Interviewer: The target is a phosphohydrolase from a Prolixibacteraceae bacterium: MSILDLSIETGIIKTLSGKQFSLFEPAPEMIDILDIAAGLANKGHFSGLTPWFFSIAQHSIMVCDEFSFCDFSIDPKLKLLALLHDAAEAYIGDMIKPLKVRIPQFLEIEERIMKAICCRYNLDYSSLHLIKSTDIFIQEVEYNAFYRGGKLTYMNPQQAKNVFLDRFKEYYQEKV

The starting design is a 64-residue minibinder: MTLEEKLIKIAEEFKKEYGLSDKDVDGMVQFGLLYAQSLGKDDLSDEEIEEIFNKFIKIYKEFR

Modelled complex:
Amino acid sequence: MSILDLSIETGIIKTLSGKQFSLFEPAPEMIDILDIAAGLANKGHFSGLTPWFFSIAQHSIMVCDEFSFCDFSIDPKLKLLALLHDAAEAYIGDMIKPLKVRIPQFLEIEERIMKAICCRYNLDYSSLHLIKSTDIFIQEVEYNAFYRGGKLTYMNPQQAKNVFLDRFKEYYQEKV
Amino acid sequence: MTLEEKLIKIAEEFKKEYGLSDKDVDGMVQFGLLYAQSLGKDDLSDEEIEEIFNKFIKIYKEFR
Repeated sequence: MSILDLSIETGIIKTLSGKQFSLFEPAPEMIDILDIAAGLANKGHFSGLTPWFFSIAQHSIMVCDEFSFCDFSIDPKLKLLALLHDAAEAYIGDMIKPLKVRIPQFLEIEERIMKAICCRYNLDYSSLHLIKSTDIFIQEVEYNAFYRGGKLTYMNPQQAKNVFLDRFKEYYQEKV
Repeated sequence: MTLEEKLIKIAEEFKKEYGLSDKDVDGMVQFGLLYAQSLGKDDLSDEEIEEIFNKFIKIYKEFR
């Protein structure tokens, strides 16, 4: 049985950190921030349908940083939730919303992965709705840059990965 | 007057009207600069700035 056949049969993949990750039954101990940071930094936002490479990691940094600028709440958990709001896409990719809403099984898989991530980092999954307005606002900024002749600062994958990890370390308070 | 100076001036008016902090003003100015950059603009009209800052206030009220 090939490596591909085994992963199809089990739903278990190997990640950059060396961990085995279950796509269909994710658990918090399978989550590693290095896998998330690399996965988001190496994947294009908007399914890569942009005039230049713009990573999911860069998008996540921008959403997180908007909370810092606005002084809404200095709750590190909300800042971290903003940084990680698309973190499931590190494992399953960015699917454009018109397609995703037609595939309810994909939405269920994404939800389970996101819940495992929230559990791993002691975050409240139900608080994701608080990120929504800021995420939409950042998407408008991105749309202006991509489709209205505008600009955004360019981050290559390594820069985006490093900045993402720096934000994670800033807001994650690990408990013993 | 630079865009940043115009943003600061209008943000200070919003600070007074809505009881915002100096950190809120800094956030509004940084967001206005980001928004102008995203449009490829070196400047924004007073009306555009006010519209952007009203979006900020709407988000601000959701968390206050």

Where do they meet?

Designer: All structures and binding outcomes here are computed, and none is measured. Binder helices 2 and 3 lie against a largely helical site. On helix 2, Phe31, Leu34 and Tyr35 cover the target's Phe137 and Val141, while Ser38 hydrogen-bonds to its Asn144. On helix 3, Lys55 pairs with target Glu140, and Phe63 rests on a hydrophobic patch. Every residue we mention above position 64 is the target's, and the rest are the binder's. The incumbent is the best design so far.

Interviewer: Would threonine in place of Ser21, with glutamine in place of Phe63, be expected to raise or lower binding?

Designer: Neither; predicted binding is about the same, so the start stays. Gln63 keeps target Phe67 but gives up Phe72 and Leu130, and loop residue 21 loses a faint contact with Asp71. The ring at 63 seems dispensable in this mutant.

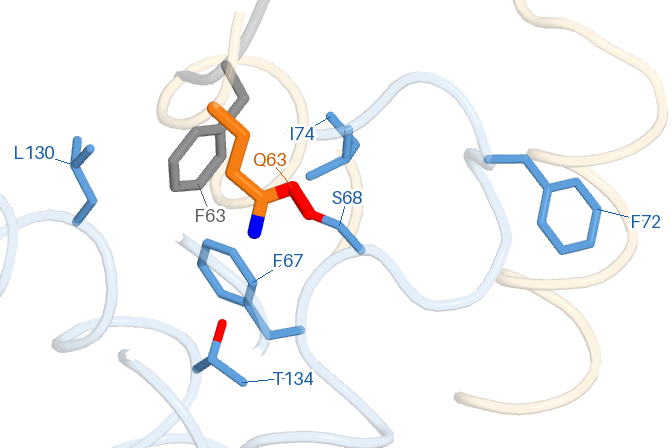
Glutamine (new, orange) in place of Phe63 (old, gray), with target Phe67, Phe72 and Leu130 (blue). The close-ups each come from a single predicted structure, whose polar contacts are dashed; the text goes by what most predictions agree on, which may be fewer bonds.

Interviewer: Does binding rise with tryptophan in place of Tyr60?

Designer: Yes, it is predicted to rise greatly, and this mutant becomes the incumbent. On helix 3, Tyr60 has no lasting target contact, and Trp60 only grazes Phe72. Gln37 also loses its backbone hydrogen bond to target Lys151. The contacts don't explain so large a gain.

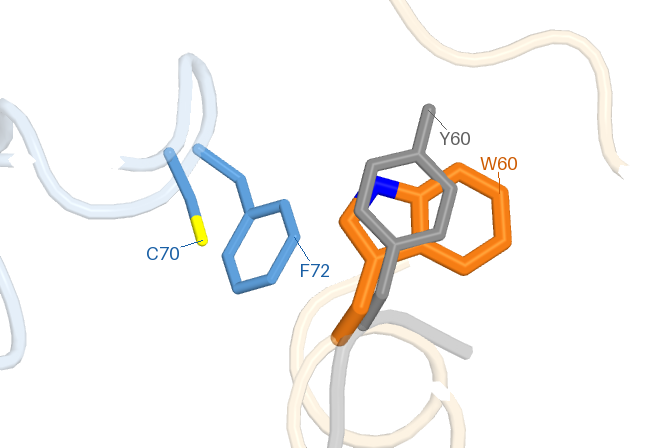
Tryptophan in place of Tyr60, with target Cys70 and Phe72.

Interviewer: How does binding shift, if at all, with asparagine in place of Lys23?

Designer: It shifts downward in the prediction. On helix 2, Lys23 brushes target Phe69 and Asp71, whereas asparagine brushes Ser68, Phe69 and Cys70. Removing a positive charge near Asp71 may cost more than Leu34's new contact with Glu66 returns.

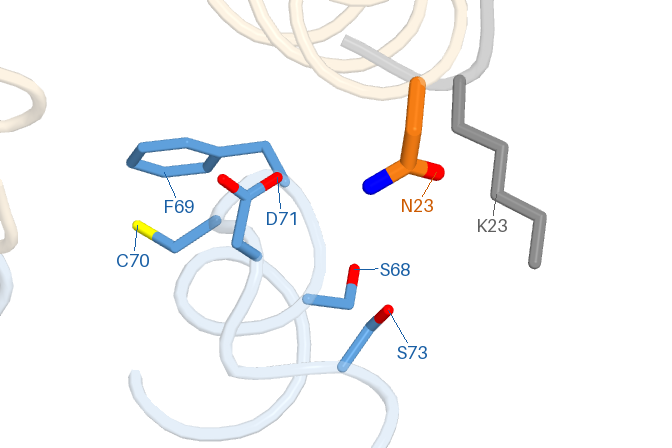
Asparagine in place of Lys23, with target Ser68, Phe69, Cys70 and Asp71.

Interviewer: Would leucine in place of Ser38 raise or lower binding?

Designer: Lower it sharply, the prediction says. Ser38 sits against target Val141, hydrogen-bonds to Asn144 and shares a backbone hydrogen bond with Ala145. The mutant has no reliable placement on the target. Leucine lacks the hydroxyl and is probably too bulky where the backbones come so close.

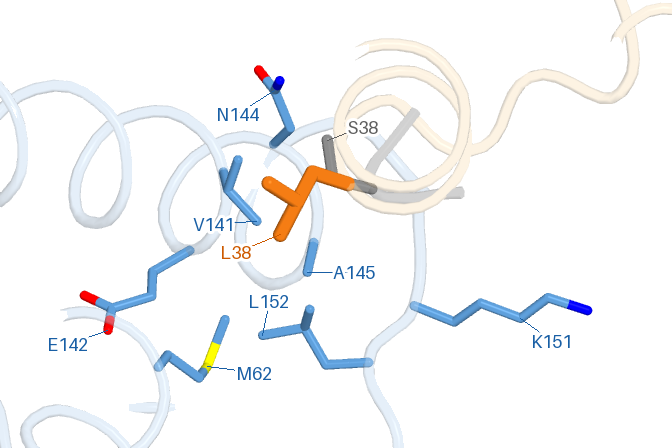
Leucine in place of Ser38, overlaid on the earlier pose, with target Val141, Asn144 and Ala145.

Interviewer: Take phenylalanine in place of Gly27, serine in place of Leu39 and tyrosine in place of Glu62. Does binding rise?

Designer: No, predicted binding falls steeply, leaving the arrangement uncertain. In the incumbent, Gly27 on helix 2 skims target Phe69, Leu39 leans on Asn144, and Glu62 on helix 3 hydrogen-bonds to Ser133. Crowding at 27 or losing either of the other contacts could be responsible.

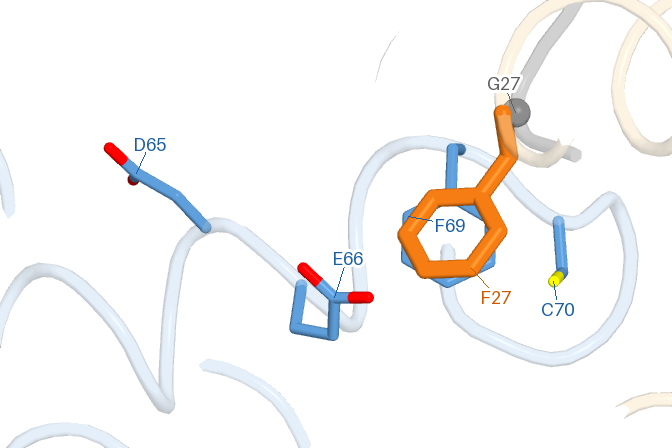
Phenylalanine in place of Gly27, overlaid on the earlier pose, with target Glu66 and Phe69.

Interviewer: How does binding shift with threonine in place of Ser21, valine in place of Lys55 and tyrosine in place of Phe63?

Designer: Far downward, as modelled, with no trustworthy complex. The incumbent's Ser21 hydrogen-bonds to target Asp71, Lys55 forms a salt bridge with Glu140, and Phe63 nestles among Phe67, Phe72, Leu78 and Leu130. Valine cannot keep that bridge, and tyrosine's hydroxyl may suit the oily patch poorly, but neither is isolated.

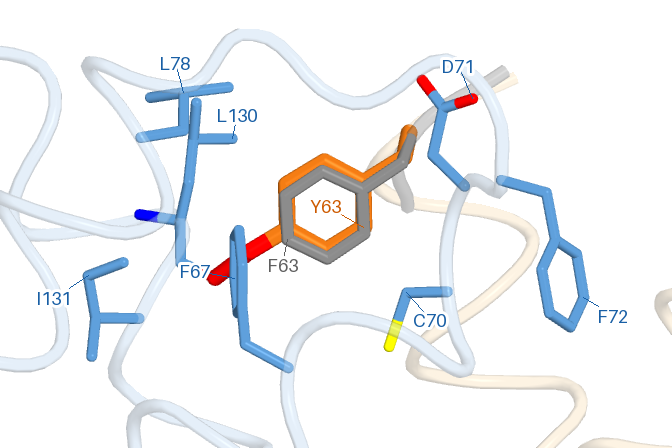
Tyrosine in place of Phe63, with target Phe67, Phe72, Leu78 and Leu130.

Interviewer: Would leucine in place of both Asp24 and Gly27, plus glutamine in place of Ser38, raise or lower binding?

Designer: Lower it greatly, by prediction, and the binder finds no convincing fit. On helix 2, Asp24 hydrogen-bonds to the backbone of target Asp71, despite their like charges. Leucine's side chain cannot do that, and the larger residues at 27 and 38 may hold the helix away.

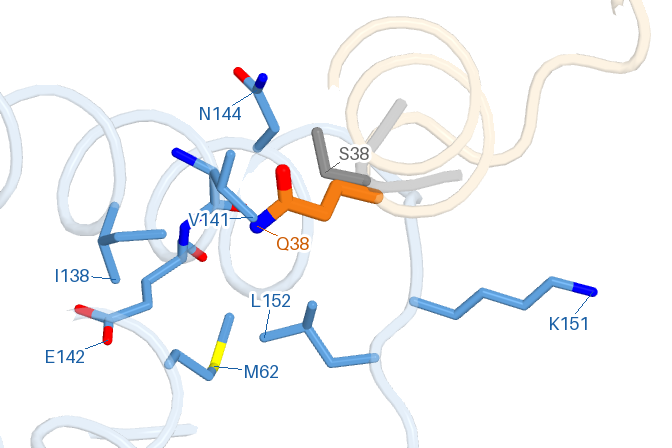
Glutamine in place of Ser38, overlaid on the earlier pose, with target Val141 and Asn144.

Interviewer: Does binding rise with just tryptophan in place of Gly27?

Designer: No, computed binding drops heavily, and the mutant cannot be placed with confidence. Glycine lies by target Phe69 with no side chain to accommodate. Tight space would fit this result and both earlier mutants that enlarge position 27.

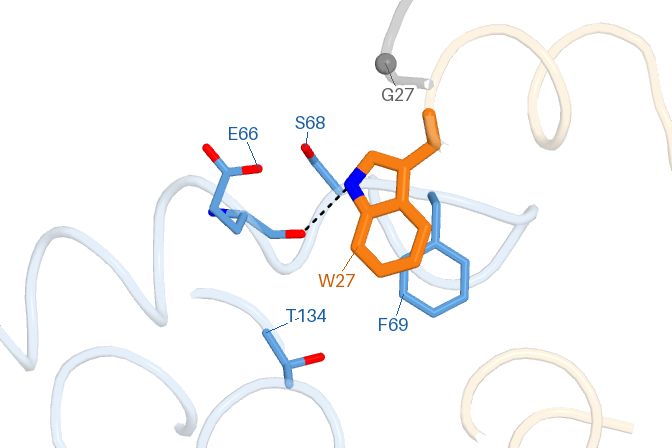
Tryptophan in place of Gly27, with target Glu66, Ser68 and Phe69.

Interviewer: What shift comes with alanine in place of Lys23 and aspartate in place of Glu62?

Designer: A large predicted drop, with no dependable binding geometry. Alanine removes the positive charge near target Asp71, and the shorter aspartate may not reach Ser133. Such modest contacts don't fully account for the drop.

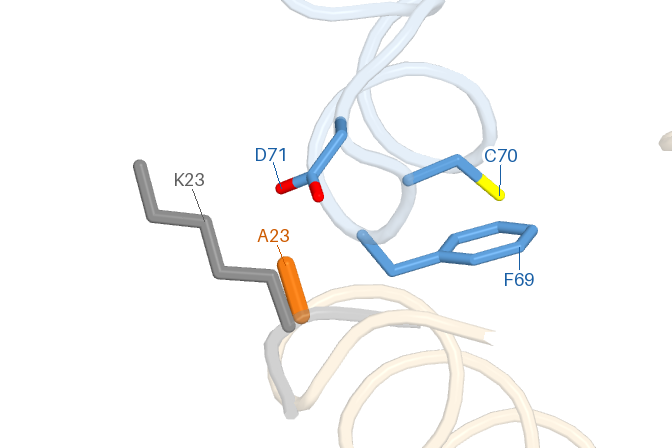
Alanine in place of Lys23, overlaid on the earlier pose, with target Phe69 and Asp71.

Interviewer: Would tyrosine in place of Gln37, with histidine in place of Phe56, raise or lower binding?

Designer: It is expected to lower it. On helix 2, Tyr37 turns glancing contacts into packing against target Lys151 and Leu152. On helix 3, residue 56 trades Phe69 for Phe137. Meanwhile Tyr35 loses Phe137, Glu62 loses Ser133 and Phe63 loses Phe67, so the new contacts seem to come at the expense of the existing fit.

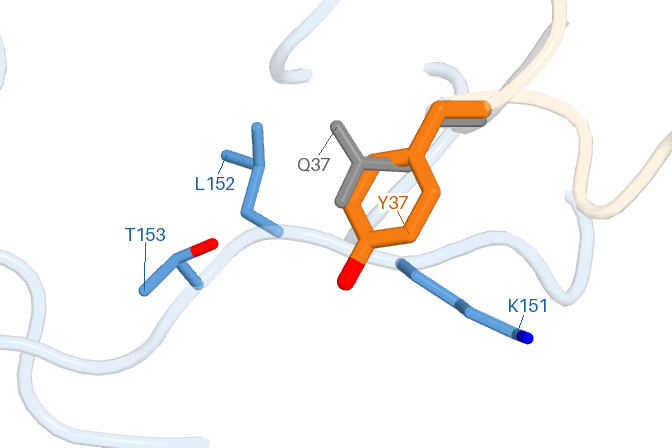
Tyrosine in place of Gln37, with target Lys151, Leu152 and Thr153.

Interviewer: Does binding rise with lysine in place of Asp24 and methionine in place of Phe31?

Designer: No, predicted binding falls. Lys24 exchanges the backbone hydrogen bond for a salt bridge with target Asp71, while Met31 keeps Phe137 but loses Glu66 and Phe69. Phe63 also moves from Phe67 and Leu130 to Lys132 and Ile136. The disturbed packing may outweigh the better charge match.

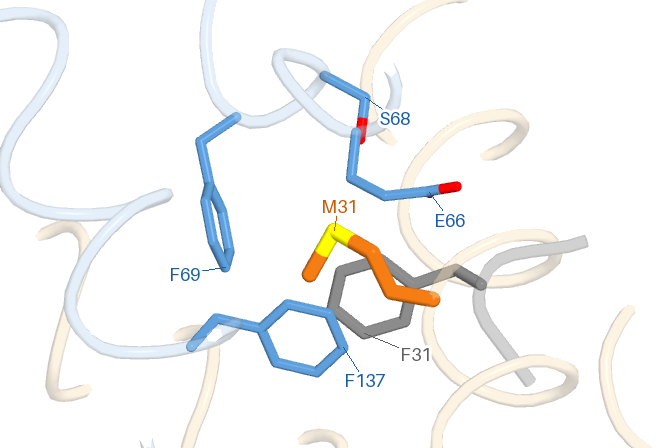
Methionine in place of Phe31, with target Glu66, Phe69 and Phe137.

Interviewer: How does binding shift with asparagine in place of Asp24 and lysine in place of Phe31?

Designer: Strongly upward in the prediction, so both join Trp60 in the incumbent. Asn24 removes the like charge near target Asp71 and hydrogen-bonds to the backbone of Cys70 and Asp71. Lys31 forms a salt bridge with Glu66 while still lying against Phe137. Phe56 and Ile59 gain contact with Phe72, though Glu62 loses Ser133. Either substitution could drive the gain.

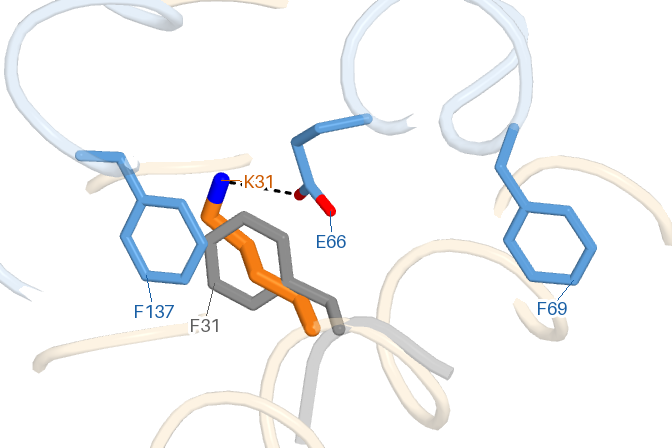
Lysine in place of Phe31, with target Glu66, Phe69 and Phe137.

Interviewer: Would arginine in place of Lys9 raise or lower binding?

Designer: Neither; it is expected to leave binding about level, and the incumbent stays. This helix 1 position keeps its charge, and neither residue steadily touches the target.

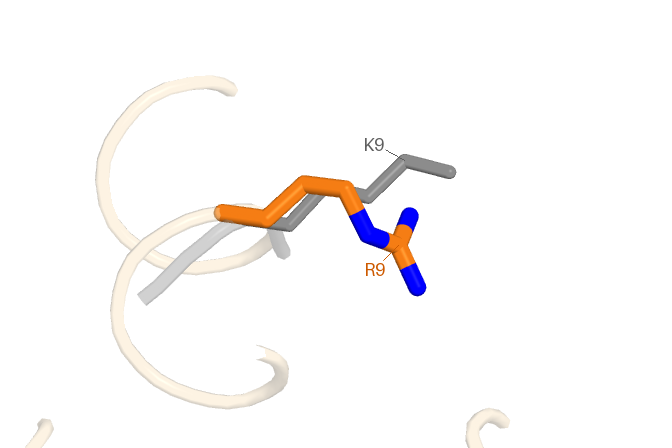
Arginine in place of Lys9, with no target residue near enough to draw.

Interviewer: Does binding rise with histidine in place of Gln30 and glutamate in place of Lys61?

Designer: No, modelled binding stays roughly flat, so the pair is not adopted. His30 on helix 2 keeps contact with target Phe69 and adds a hydrogen bond to Glu66, with no evident net benefit. Position 61 on helix 3 has no stable target contact either way.

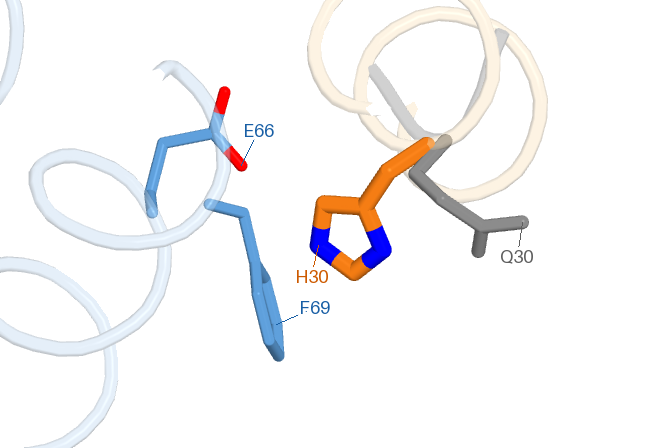
Histidine in place of Gln30, with target Glu66 and Phe69.

Interviewer: How does binding shift with arginine in place of Leu34 and asparagine in place of Phe63?

Designer: It is predicted to shift far downward. Residue 34 leaves target Val141 for Phe69 and a salt bridge with Glu66. Asn63 only skims the patch that phenylalanine packs against. Since an earlier mutant tolerates polar glutamine at 63, losing Leu34 may matter more, though that is not isolated.

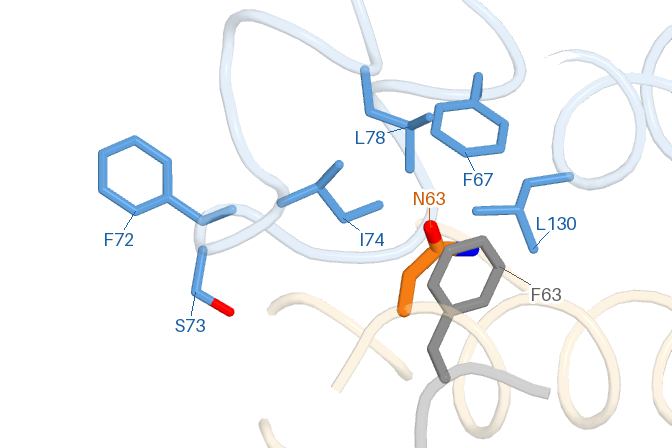
Asparagine in place of Phe63, with target Phe67, Phe72, Leu78 and Leu130.

Interviewer: Would tyrosine in place of Lys23, with glutamine in place of Gly40, raise or lower binding?

Designer: Lower it severely, as computed, and no clear docking emerges. The incumbent's Lys23 lies against target Asp71, and its loop residue Gly40 grazes Gly149 and Gly150. Lost charge attraction or a crowded, less flexible loop could explain it.

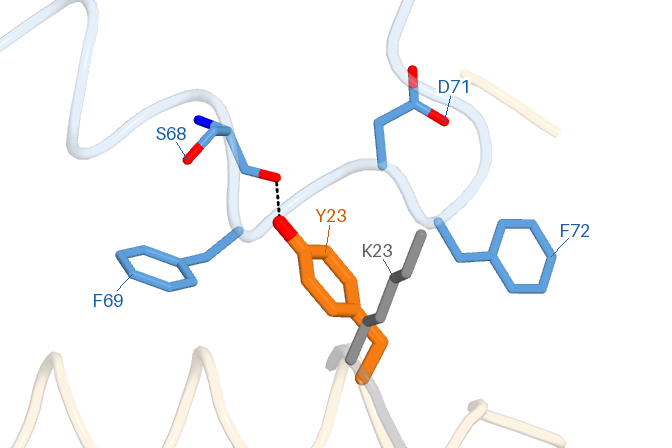
Tyrosine in place of Lys23, with target Phe69, Asp71 and Phe72.

Interviewer: Does binding rise with arginine in place of Lys9, histidine in place of Gln30 and phenylalanine in place of Lys31?

Designer: Yes, predicted binding rises, and all three enter the incumbent. His30 exchanges packing on target Phe69 for a hydrogen bond to Glu66. The restored Phe31 gives up the salt bridge and rests against Glu66 and Phe137, Glu62 regains Ser133, and Arg9 stays off the interface. Perhaps histidine satisfies Glu66 and frees position 31 for a ring, but no substitution earns sole credit.

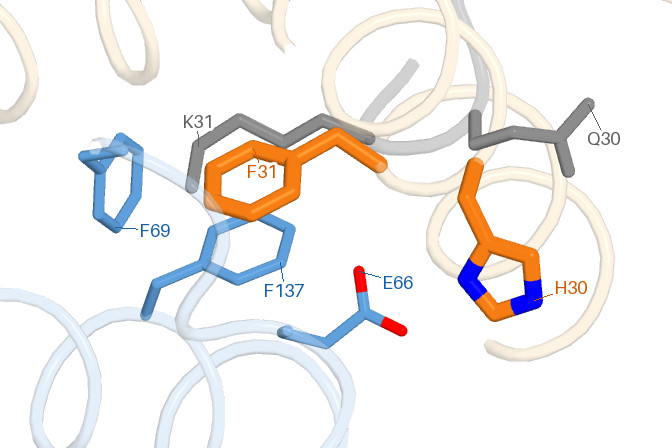
Phenylalanine in place of Lys31 and histidine in place of Gln30, with target Glu66, Phe69 and Phe137.

Interviewer: How does binding shift with phenylalanine in place of Tyr35, alanine in place of Ser38 and threonine in place of Ile59?

Designer: Steeply downward, in the prediction. Phe35 touches target Glu140 and Val141 but loses Phe137 and the hydrogen bond to Glu140. Ala38 keeps the backbone bond to Ala145 and adds one to Gly150, but loses the bond to Asn144. Residue 59 on helix 3 still meets Ser133. The missing hydroxyls at 35 and 38 are plausible causes.

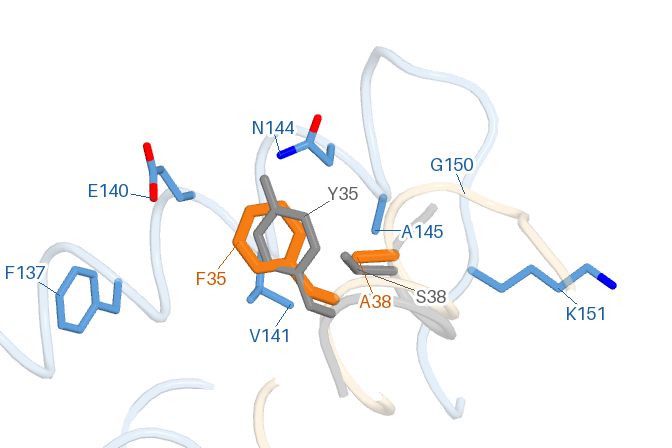
Alanine in place of Ser38 and phenylalanine in place of Tyr35, with target Phe137, Glu140 and Asn144.

Interviewer: Which design comes out best overall?

Designer: The one carrying Arg9, Asn24, His30 and Trp60. It is predicted to bind far better than the start, with a confidently modelled interface: MTLEEKLIRIAEEFKKEYGLSDKNVDGMVHFGLLYAQSLGKDDLSDEEIEEIFNKFIKIWKEFR

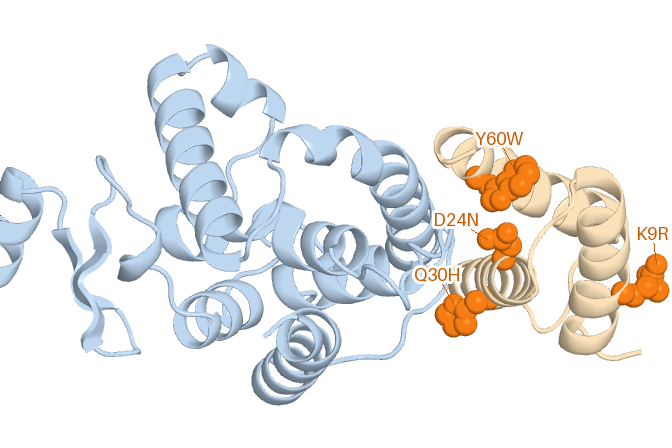
The final complex, with the target pale blue, the binder pale orange and side chains that differ from the start as orange spheres.

Interviewer: What does this target want from a binder?

Designer: On helix 2, the predictions favor hydrophobic cover for target Phe137 and Val141 from Phe31, Leu34 and Tyr35, with hydroxyls at 35 and 38 for Glu140 and Asn144, and Leu39 alongside. Target Glu66 appears to welcome a partner, either His30 or Lys31. Near target Asp71, they favor positive Lys23 and a neutral hydrogen-bonding residue at 24. On helix 3, they favor Trp60, the only substitution to give a gain alone, together with Lys55 for Glu140, Ile59 and Glu62 by Ser133 and, less certainly, Phe63 on Phe67 and Leu130. They argue most directly against bulk at 27 and 38, and more tentatively against trading hydrophobic packing for a new salt bridge.